# Changing an antibody against an archaeal VapC toxin

A glutamine near the end of a helix, with its backbone open to hydrogen bonding, marked this site on a type II toxin-antitoxin system VapC family toxin from a Candidatus Pacearchaeota archaeon. Beside it lay a hydrophobic patch and a glutamate-rich helix. The binder was an antibody Fv, numbered sequentially along each chain. All structures and changes in binding came from computation, not experiment.

Target sequence: MEDSVCLDTDILIDLLRNKQEVVKWINENQEKVTLATTIINVFELYCGIYNYEFPEKKIEAVEELLSTLIILDLSLDIVQNASKEYGKLRKEGQLIGNEDLLIGATAFSAGFVLKTNNKKHFERIKGLKLI

Starting antibody: VH: QVQLQESGAELVRPGASVKLSCKASGYTFTSPGINWVKQRPGQGLEWIGNIYPDDGVTNYNQKFKDKATLTVDKSSNTAYIQLSSPTSEDSAVYYCTRYGSGIEYWGQGTTLTVSA VL: DIQLTQSPALMSASPGEKVTMTCSASSSEEPVYWYQQKPRSSPKPWIYLTSNLASGVPARFSGSGSGTSYSLTISSMEAEDAATYYCQQRLIFLWTFGGGTKLELK

Predicted complex (target, then binder):
Amino acid sequence: MEDSVCLDTDILIDLLRNKQEVVKWINENQEKVTLATTIINVFELYCGIYNYEFPEKKIEAVEELLSTLIILDLSLDIVQNASKEYGKLRKEGQLIGNEDLLIGATAFSAGFVLKTNNKKHFERIKGLKLI
Amino acid sequence: QVQLQESGAELVRPGASVKLSCKASGYTFTSPGINWVKQRPGQGLEWIGNIYPDDGVTNYNQKFKDKATLTVDKSSNTAYIQLSSPTSEDSAVYYCTRYGSGIEYWGQGTTLTVSA
Amino acid sequence: DIQLTQSPALMSASPGEKVTMTCSASSSEEPVYWYQQKPRSSPKPWIYLTSNLASGVPARFSGSGSGTSYSLTISSMEAEDAATYYCQQRLIFLWTFGGGTKLELK
Repeated sequence: MEDSVCLDTDILIDLLRNKQEVVKWINENQEKVTLATTIINVFELYCGIYNYEFPEKKIEAVEELLSTLIILDLSLDIVQNASKEYGKLRKEGQLIGNEDLLIGATAFSAGFVLKTNNKKHFERIKGLKLI
Repeated sequence: QVQLQESGAELVRPGASVKLSCKASGYTFTSPGINWVKQRPGQGLEWIGNIYPDDGVTNYNQKFKDKATLTVDKSSNTAYIQLSSPTSEDSAVYYCTRYGSGIEYWGQGTTLTVSA
Repeated sequence: DIQLTQSPALMSASPGEKVTMTCSASSSEEPVYWYQQKPRSSPKPWIYLTSNLASGVPARFSGSGSGTSYSLTISSMEAEDAATYYCQQRLIFLWTFGGGTKLELK
């Protein structure tokens, strides 16, 4: 059992939409694990709201959800490490999107396991544990 | 301006079911959850649970799961807490509260007295 | 089974004294919220997300902490600061309150 779990954007969206698989997982684990997301995930959520990808009333619901999570910040060290990983993945022909790379680097740097439905991209980041 | 207006003080006999209300105004009722908090005289705060008006989903503190039932009436922008089989342990002030953008709104509280 | 332990349960301070009270979480490292409550009033949001002052809160208040240990500090006690202070931790589907610290004017 992992005691520090970072929630990727797609998991946060599923939770906001009351998807039962995610709701069940949160109920089973929230008293046992520390839950976080990254500042990059926060950016993606607000982009979705301001581009009308969610119902307009959702901004307060997003703020309520974020008030229950640790927000993992970006730092110079994380950016430098993400940039090294970018070069490695480019050399291997395995590039992933820049936001995903920054999300993964941030979660890894903080010692968090990343919960995501997009394991295909994140598994390319060596050392990052996924669930 | 957002306001949460709670029902007036109640005096009930043991075992007589009671329903307290929290009327919301000044915002779209359906977005954030409405939380209920209990405070016994001279005691601390206890979270009872919440309800999301959009879909009626409830979450309960396990201590209150068999005591409290949370409901909403979207047509009147009102949230309710119903207490089953009240005892003297249920005598308390009951607050409703909701999150708003950087601001948290609290009702004025409803005093419930369960007579011995 | 989340528990928040506040210490001390009761304290006194004279005007101008520095006041510090603590809130310890049993298992979760989620952000802590603080409320001020005076007699016959509803709790007022005071500090949110561990260290941010709610609107209208005097600058003499501060919040800090990490991991399982959090504190509320008043740099210089004022008479109007006498109140009971509660900490709170929020999980997605569960709120937990501490037992409170009653601060009295000495």

Each trial was compared with the parent sequence, the best design up to that point.

Trial 1. Heavy-chain Y99K with light-chain L49I and F93W greatly reduced predicted binding. In the parent, heavy-chain Y99 lay against target E63 and E64, and light-chain L49 against target S67. Light-chain F93 covered target L15, V23, I26 and N27 and made a backbone hydrogen bond to the glutamine, Q30. The variant could not be placed reliably, so its failure had no structural explanation.

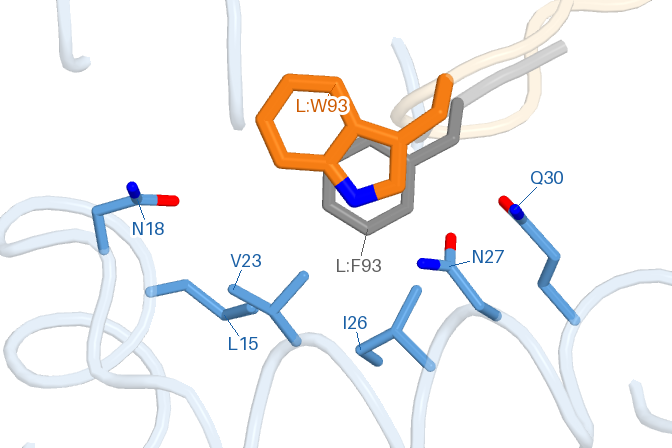
Light-chain F93W near target L15, V23, I26 and N27, with the old side chain gray, the new one orange and target residues blue. Dashes in these pictures mark polar contacts in a single prediction; the description keeps to bonds found in a majority of the models.

Trial 2. Heavy-chain T30Y with light-chain E29R outperformed the parent in silico. The threonine had only grazed target K57, whereas the tyrosine rested against K57 and K58. The glutamate had skimmed target T34 and I70, whereas the arginine hydrogen-bonded to the backbone of target Q30, E31 and V33. Arginine can donate to several carbonyls at once, which glutamate cannot. Some contacts were lost elsewhere, but both changes were kept.

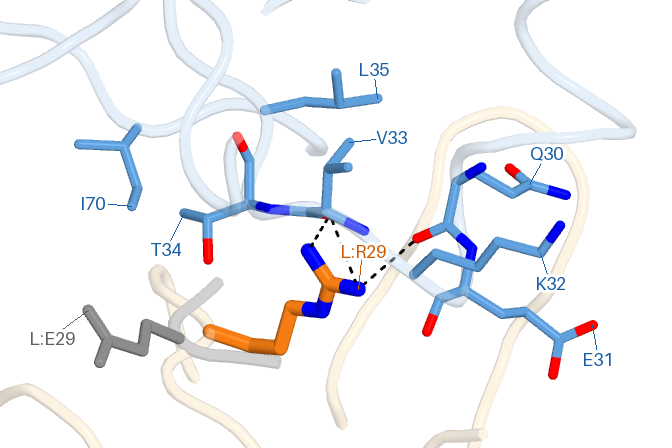
Light-chain E29R beside target Q30, E31 and V33.

Trial 3. Heavy-chain Y99R and G100K reduced predicted binding. Positive charges might seem suited to an acidic helix, but the arginine only brushed target E60, E63 and E64, and the lysine reached E60 no better than glycine had. Heavy-chain R98 also lost its salt bridge to target E60, which new contacts elsewhere apparently did not offset.

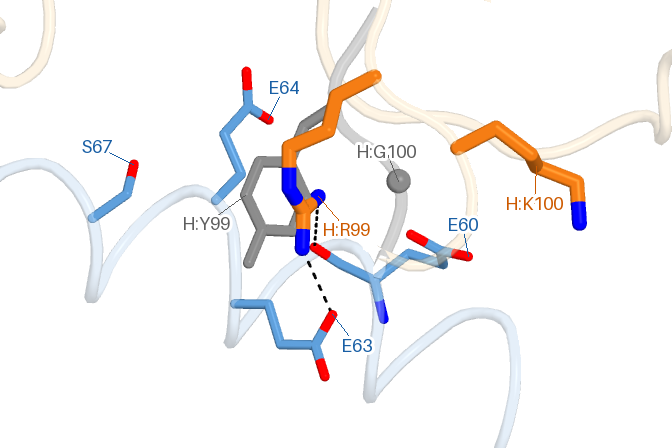
Heavy-chain Y99R and G100K near target E60, E63 and E64.

Trial 4. With heavy-chain Y99F and light-chain W95Y, predicted binding was essentially unchanged, and the parent stayed. Phenylalanine still covered target E63 and E64 and added S67, suggesting that the ring mattered more than the hydroxyl. Light-chain position 95 went from no stable contact to a faint one with target E64.

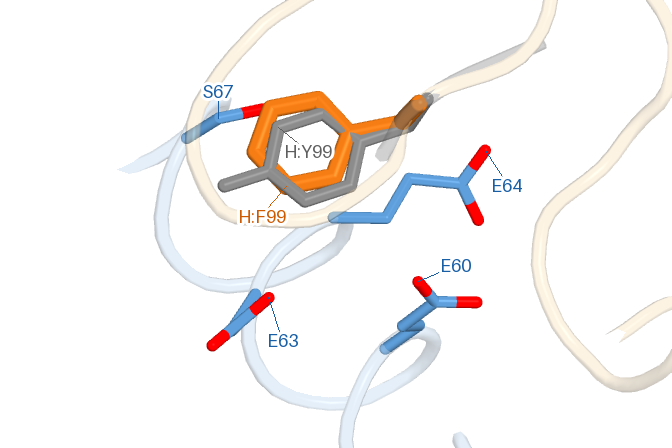
Heavy-chain Y99F beside target E63, E64 and S67.

Trial 5. Heavy-chain F29Y and D55E with light-chain I92S underperformed by a wide margin in silico. The isoleucine had nestled among target I26, L35, L65 and L69. Serine kept only L35 of these, and the pose shifted. New hydrogen bonds to the target backbone probably could not replace that hydrophobic burial. On the heavy chain, position 29 lost target K57 while E55 settled against target N18.

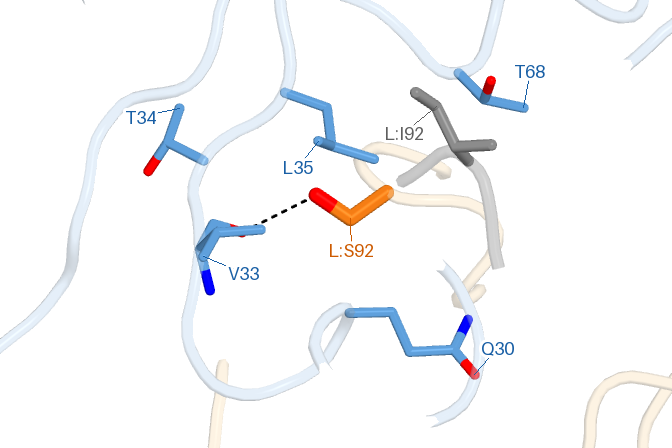
Light-chain I92S near target Q30, V33, L35 and T68, with the old binder laid onto the new pose.

Trial 6. Heavy-chain P32D and G100Q with light-chain L91Q sharply reduced predicted binding. The proline had sat against target E60, the glycine just within reach of it, and the leucine against target Q30 and E31. No dependable pose emerged. Repulsion between the aspartate and target E60 was one possible cause.

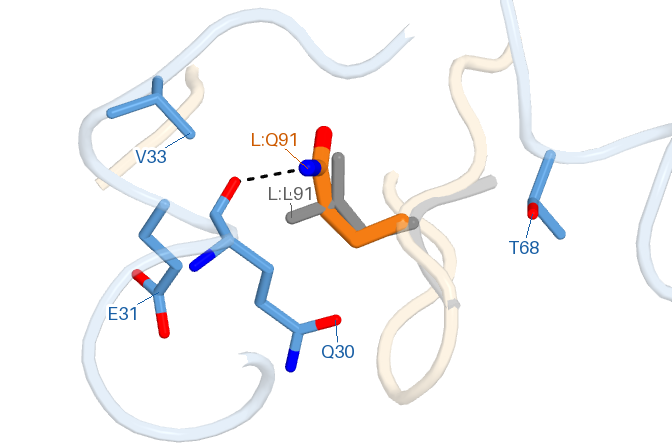
Light-chain L91Q near target Q30 and E31.

Trial 7. Heavy-chain G102K alone improved predicted binding and was carried forward. The glycine had been marginally in touch with target E63, and the lysine made no lasting contact, so contacts did not explain the gain. Long-range attraction to the acidic helix may have contributed.

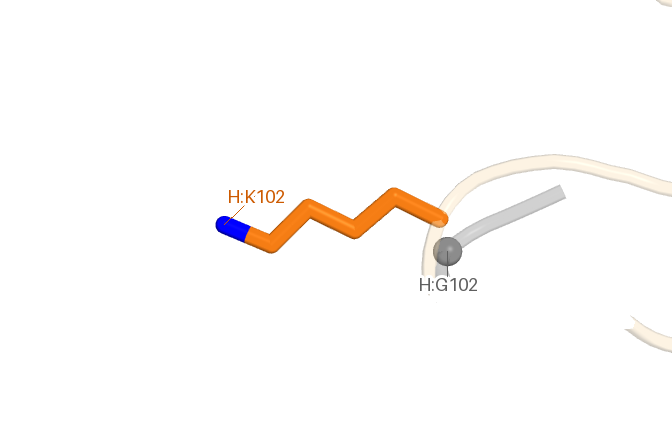
Heavy-chain G102K, with no target residue close enough to be drawn.

Trial 8. Light-chain E30R and W95R outperformed the parent in silico, and both were kept. The glutamate had leaned on target I70, whereas the arginine hydrogen-bonded to the backbone of target Q30 and V33. Position 95, previously without a stable partner, formed a salt bridge with target E64. Either arginine, or both, could have supplied the gain.

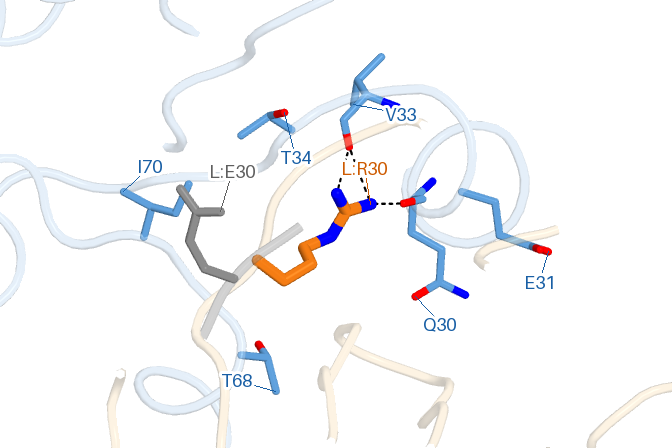
Light-chain E30R beside target Q30 and V33.

Trial 9. Predicted binding was reduced by heavy-chain Y99F with light-chain R29E and R95Y. Light-chain position 29 by now lay against target I70, and did so with either side chain. Tyrosine at light-chain 95 gave up the salt bridge to target E64, and light-chain R30 lost its bond to target V33. Heavy-chain F99 only grazed target E64 this time, so a ring alone did not guarantee close contact.

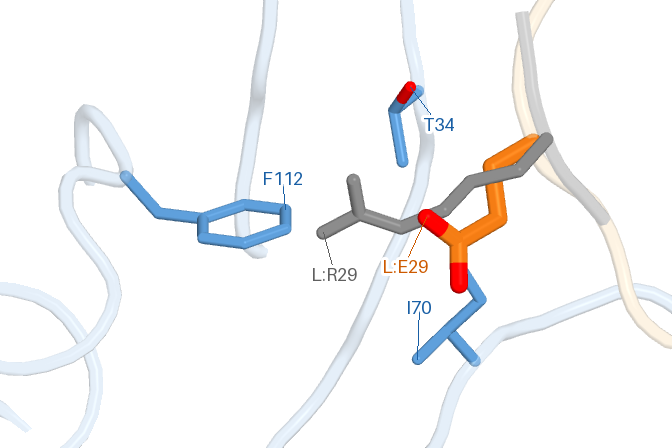
Light-chain R29E near target T34 and I70.

Trial 10. Heavy-chain S31D and D54E with light-chain I92L underperformed badly in silico. Heavy-chain position 31 lost its hydrogen bond to the target K57 backbone and its contact with A61, while the longer acid at 54 lost a salt bridge to target K58. The leucine retained most of the hydrophobic patch, exchanging target L69 for T68. The lost polar bonds were plausible causes, though none was tested alone.

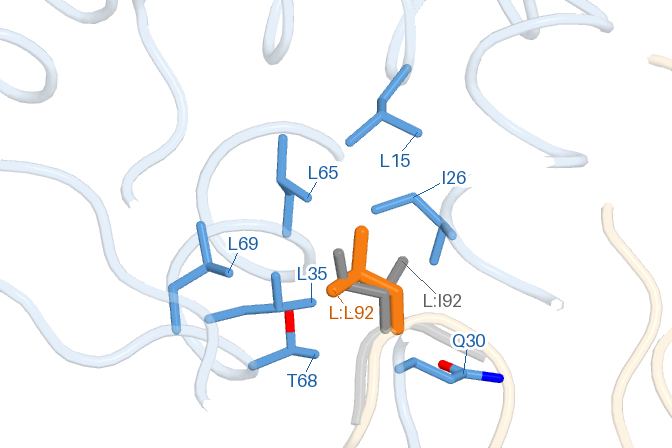
Light-chain I92L among target L15, I26, L65, T68 and L69.

Trial 11. Heavy-chain Y99N with light-chain P31L and L91S caused a large reduction in predicted binding. Asparagine gave up the tyrosine's hold on target E63 and scarcely reached E64. On the light chain, L31 kept target T68 and L69 but lost I70, and S91 kept target Q30 but lost E31. All three positions thus covered less of the target.

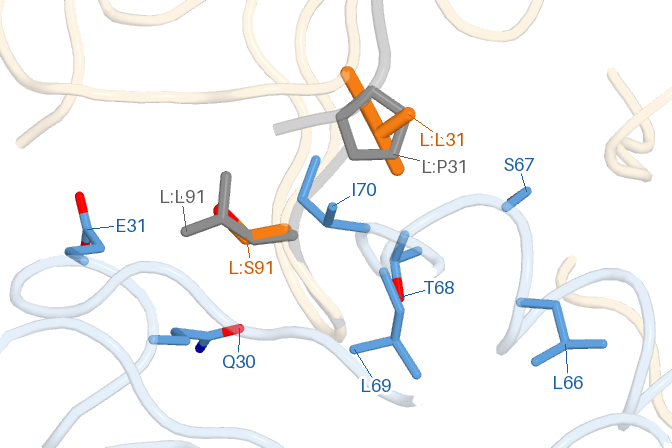
Light-chain P31L and L91S near target Q30, E31, T68, L69 and I70.

Trial 12. Light-chain R90N and L94I greatly reduced predicted binding. Asparagine preserved the arginine's hydrogen bond to target S67 and contact with T68, though not its charge. Isoleucine drew back from target Q30 and E31, and light-chain L91 also lost E31. Branching nearer the backbone may have fitted poorly at position 94.

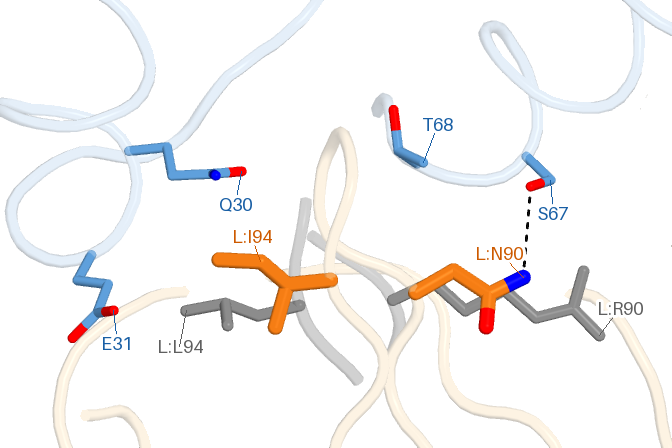
Light-chain R90N and L94I near target Q30, E31, S67 and T68.

Trial 13. Heavy-chain S31G and Y52L left predicted binding about the same and were not adopted. Glycine lost the hydrogen bond to target K57 and most contact with A61, and leucine lost the tyrosine's faint touch on target E64. The serine's bond therefore looked dispensable, and its loss was unlikely to explain trial 10 by itself.

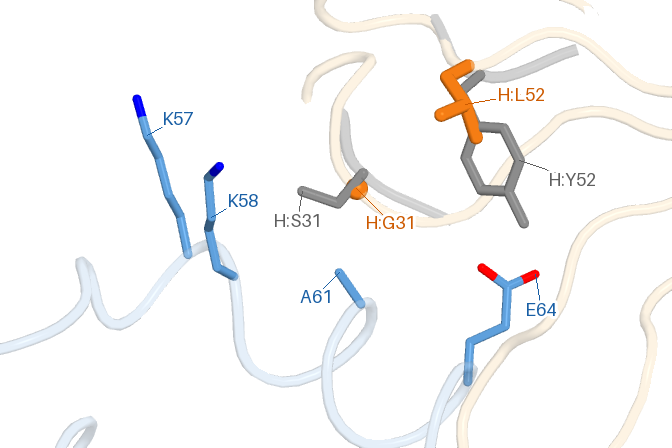
Heavy-chain S31G and Y52L near target K57, A61 and E64.

Trial 14. Predicted binding improved with heavy-chain F29D, P53I and V57F, and all three were kept. Position 29, out of contact in this parent, now met target K57, although its negative charge came close to target E60. Position 53 stayed clear of the target. The valine had just reached target N18, whereas phenylalanine lay against target V23, plausibly extending the hydrophobic interface. Heavy-chain D55 also gained a hydrogen bond to target N18.

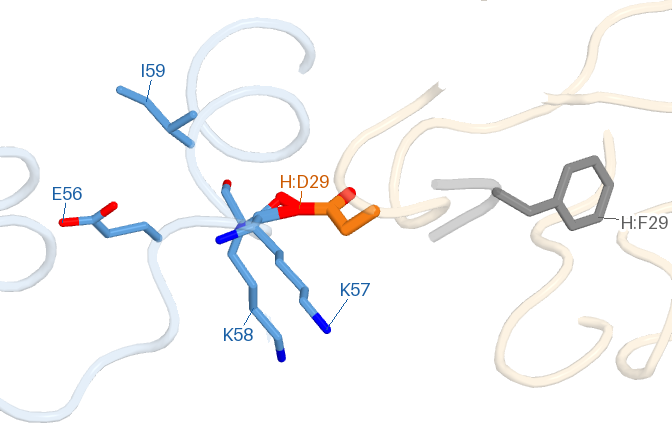
Heavy-chain F29D near target K57 and K58, with the old binder laid onto the new pose.

Trial 15. Heavy-chain F57W with light-chain F93D fell far below the parent in silico. The bulkier tryptophan lost target V23. Aspartate hydrogen-bonded to target Q30 but abandoned V23, I26 and N27, and light-chain I92 lost target L35 and L69. A small charged group was probably a poor cover for this largely nonpolar surface.

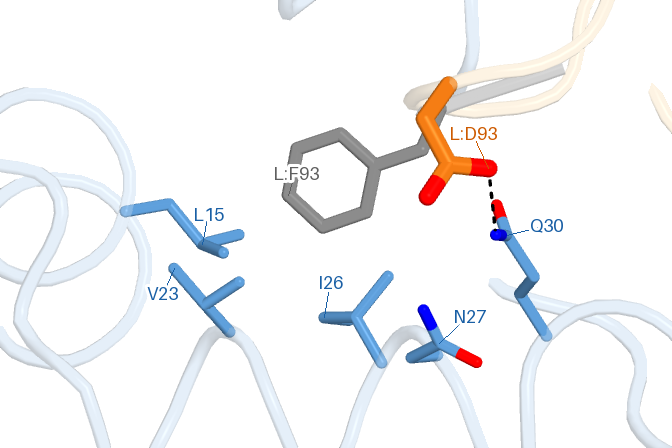
Light-chain F93D near target V23, I26, N27 and Q30.

Trial 16. Light-chain R30N, L91G and F93L steeply reduced predicted binding. The shorter asparagine lost the arginine's bonds to the backbone of target Q30 and V33, and glycine left little contact where leucine had covered target Q30 and E31. Leucine at 93 kept target I26, N27 and the backbone bond to Q30, but fell short of V23.

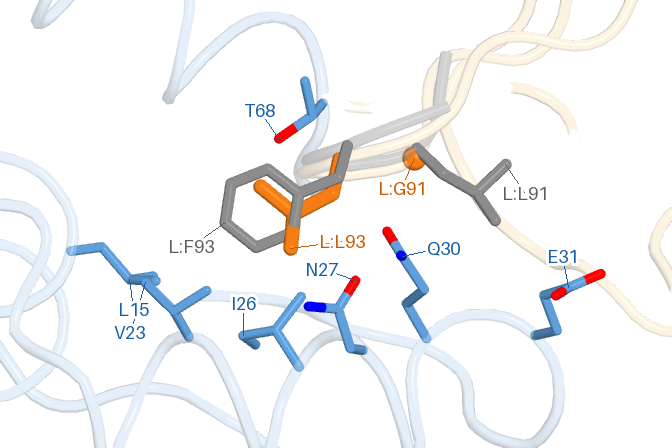
Light-chain F93L and L91G near target V23, I26, N27, Q30 and E31.

The best design was that of trial 14, which far outperformed the start in silico and had a confidently modelled interface. It carried heavy-chain F29D, T30Y, P53I, V57F and G102K, and light-chain E29R, E30R and W95R.

Final antibody: VH: QVQLQESGAELVRPGASVKLSCKASGYTDYSPGINWVKQRPGQGLEWIGNIYIDDGFTNYNQKFKDKATLTVDKSSNTAYIQLSSPTSEDSAVYYCTRYGSKIEYWGQGTTLTVSA VL: DIQLTQSPALMSASPGEKVTMTCSASSSRRPVYWYQQKPRSSPKPWIYLTSNLASGVPARFSGSGSGTSYSLTISSMEAEDAATYYCQQRLIFLRTFGGGTKLELK

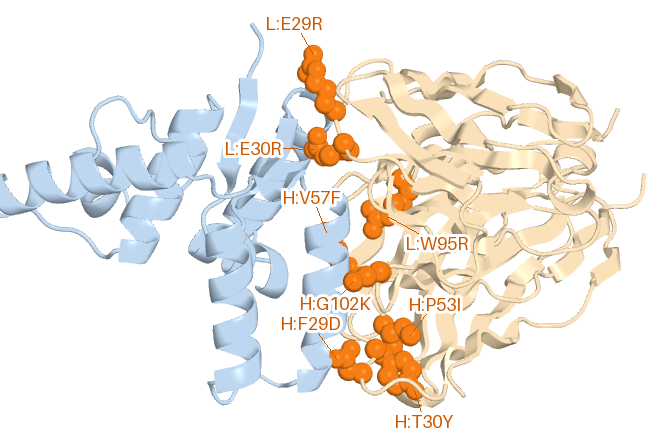
The final complex, with the target pale blue, the binder pale orange and side chains that differ from the start as orange spheres.

The predictions favored a hydrophobic core in the third light-chain loop: I92 against target I26, L35, L65 and L69, F93 over V23, I26 and N27, and leucines at 91 and 94 against Q30 and E31. Light-chain 92 and 93 also made backbone hydrogen bonds to target Q30. Around this core, they favored a long hydrogen-bond donor, light-chain R30, for the backbone of target Q30 and V33, and a phenylalanine at heavy-chain 57 for target V23.

Along the acidic helix, the favored arrangement was an aromatic ring at heavy-chain 99 over target E63 and E64, with heavy-chain P32 against target E60 and heavy-chain R98 salt-bridged to it. Positive charge at heavy-chain 102 and light-chain 95 accompanied gains, although the latter's salt bridge was not among the final model's contacts.

The predictions argued against small or polar replacements at light-chain 91 to 93, against reshaping light-chain L94, and against exchanging the heavy-chain 99 ring for a charged or short polar side chain. Only G102K was tested alone, so these preferences were inferred mostly from combined changes.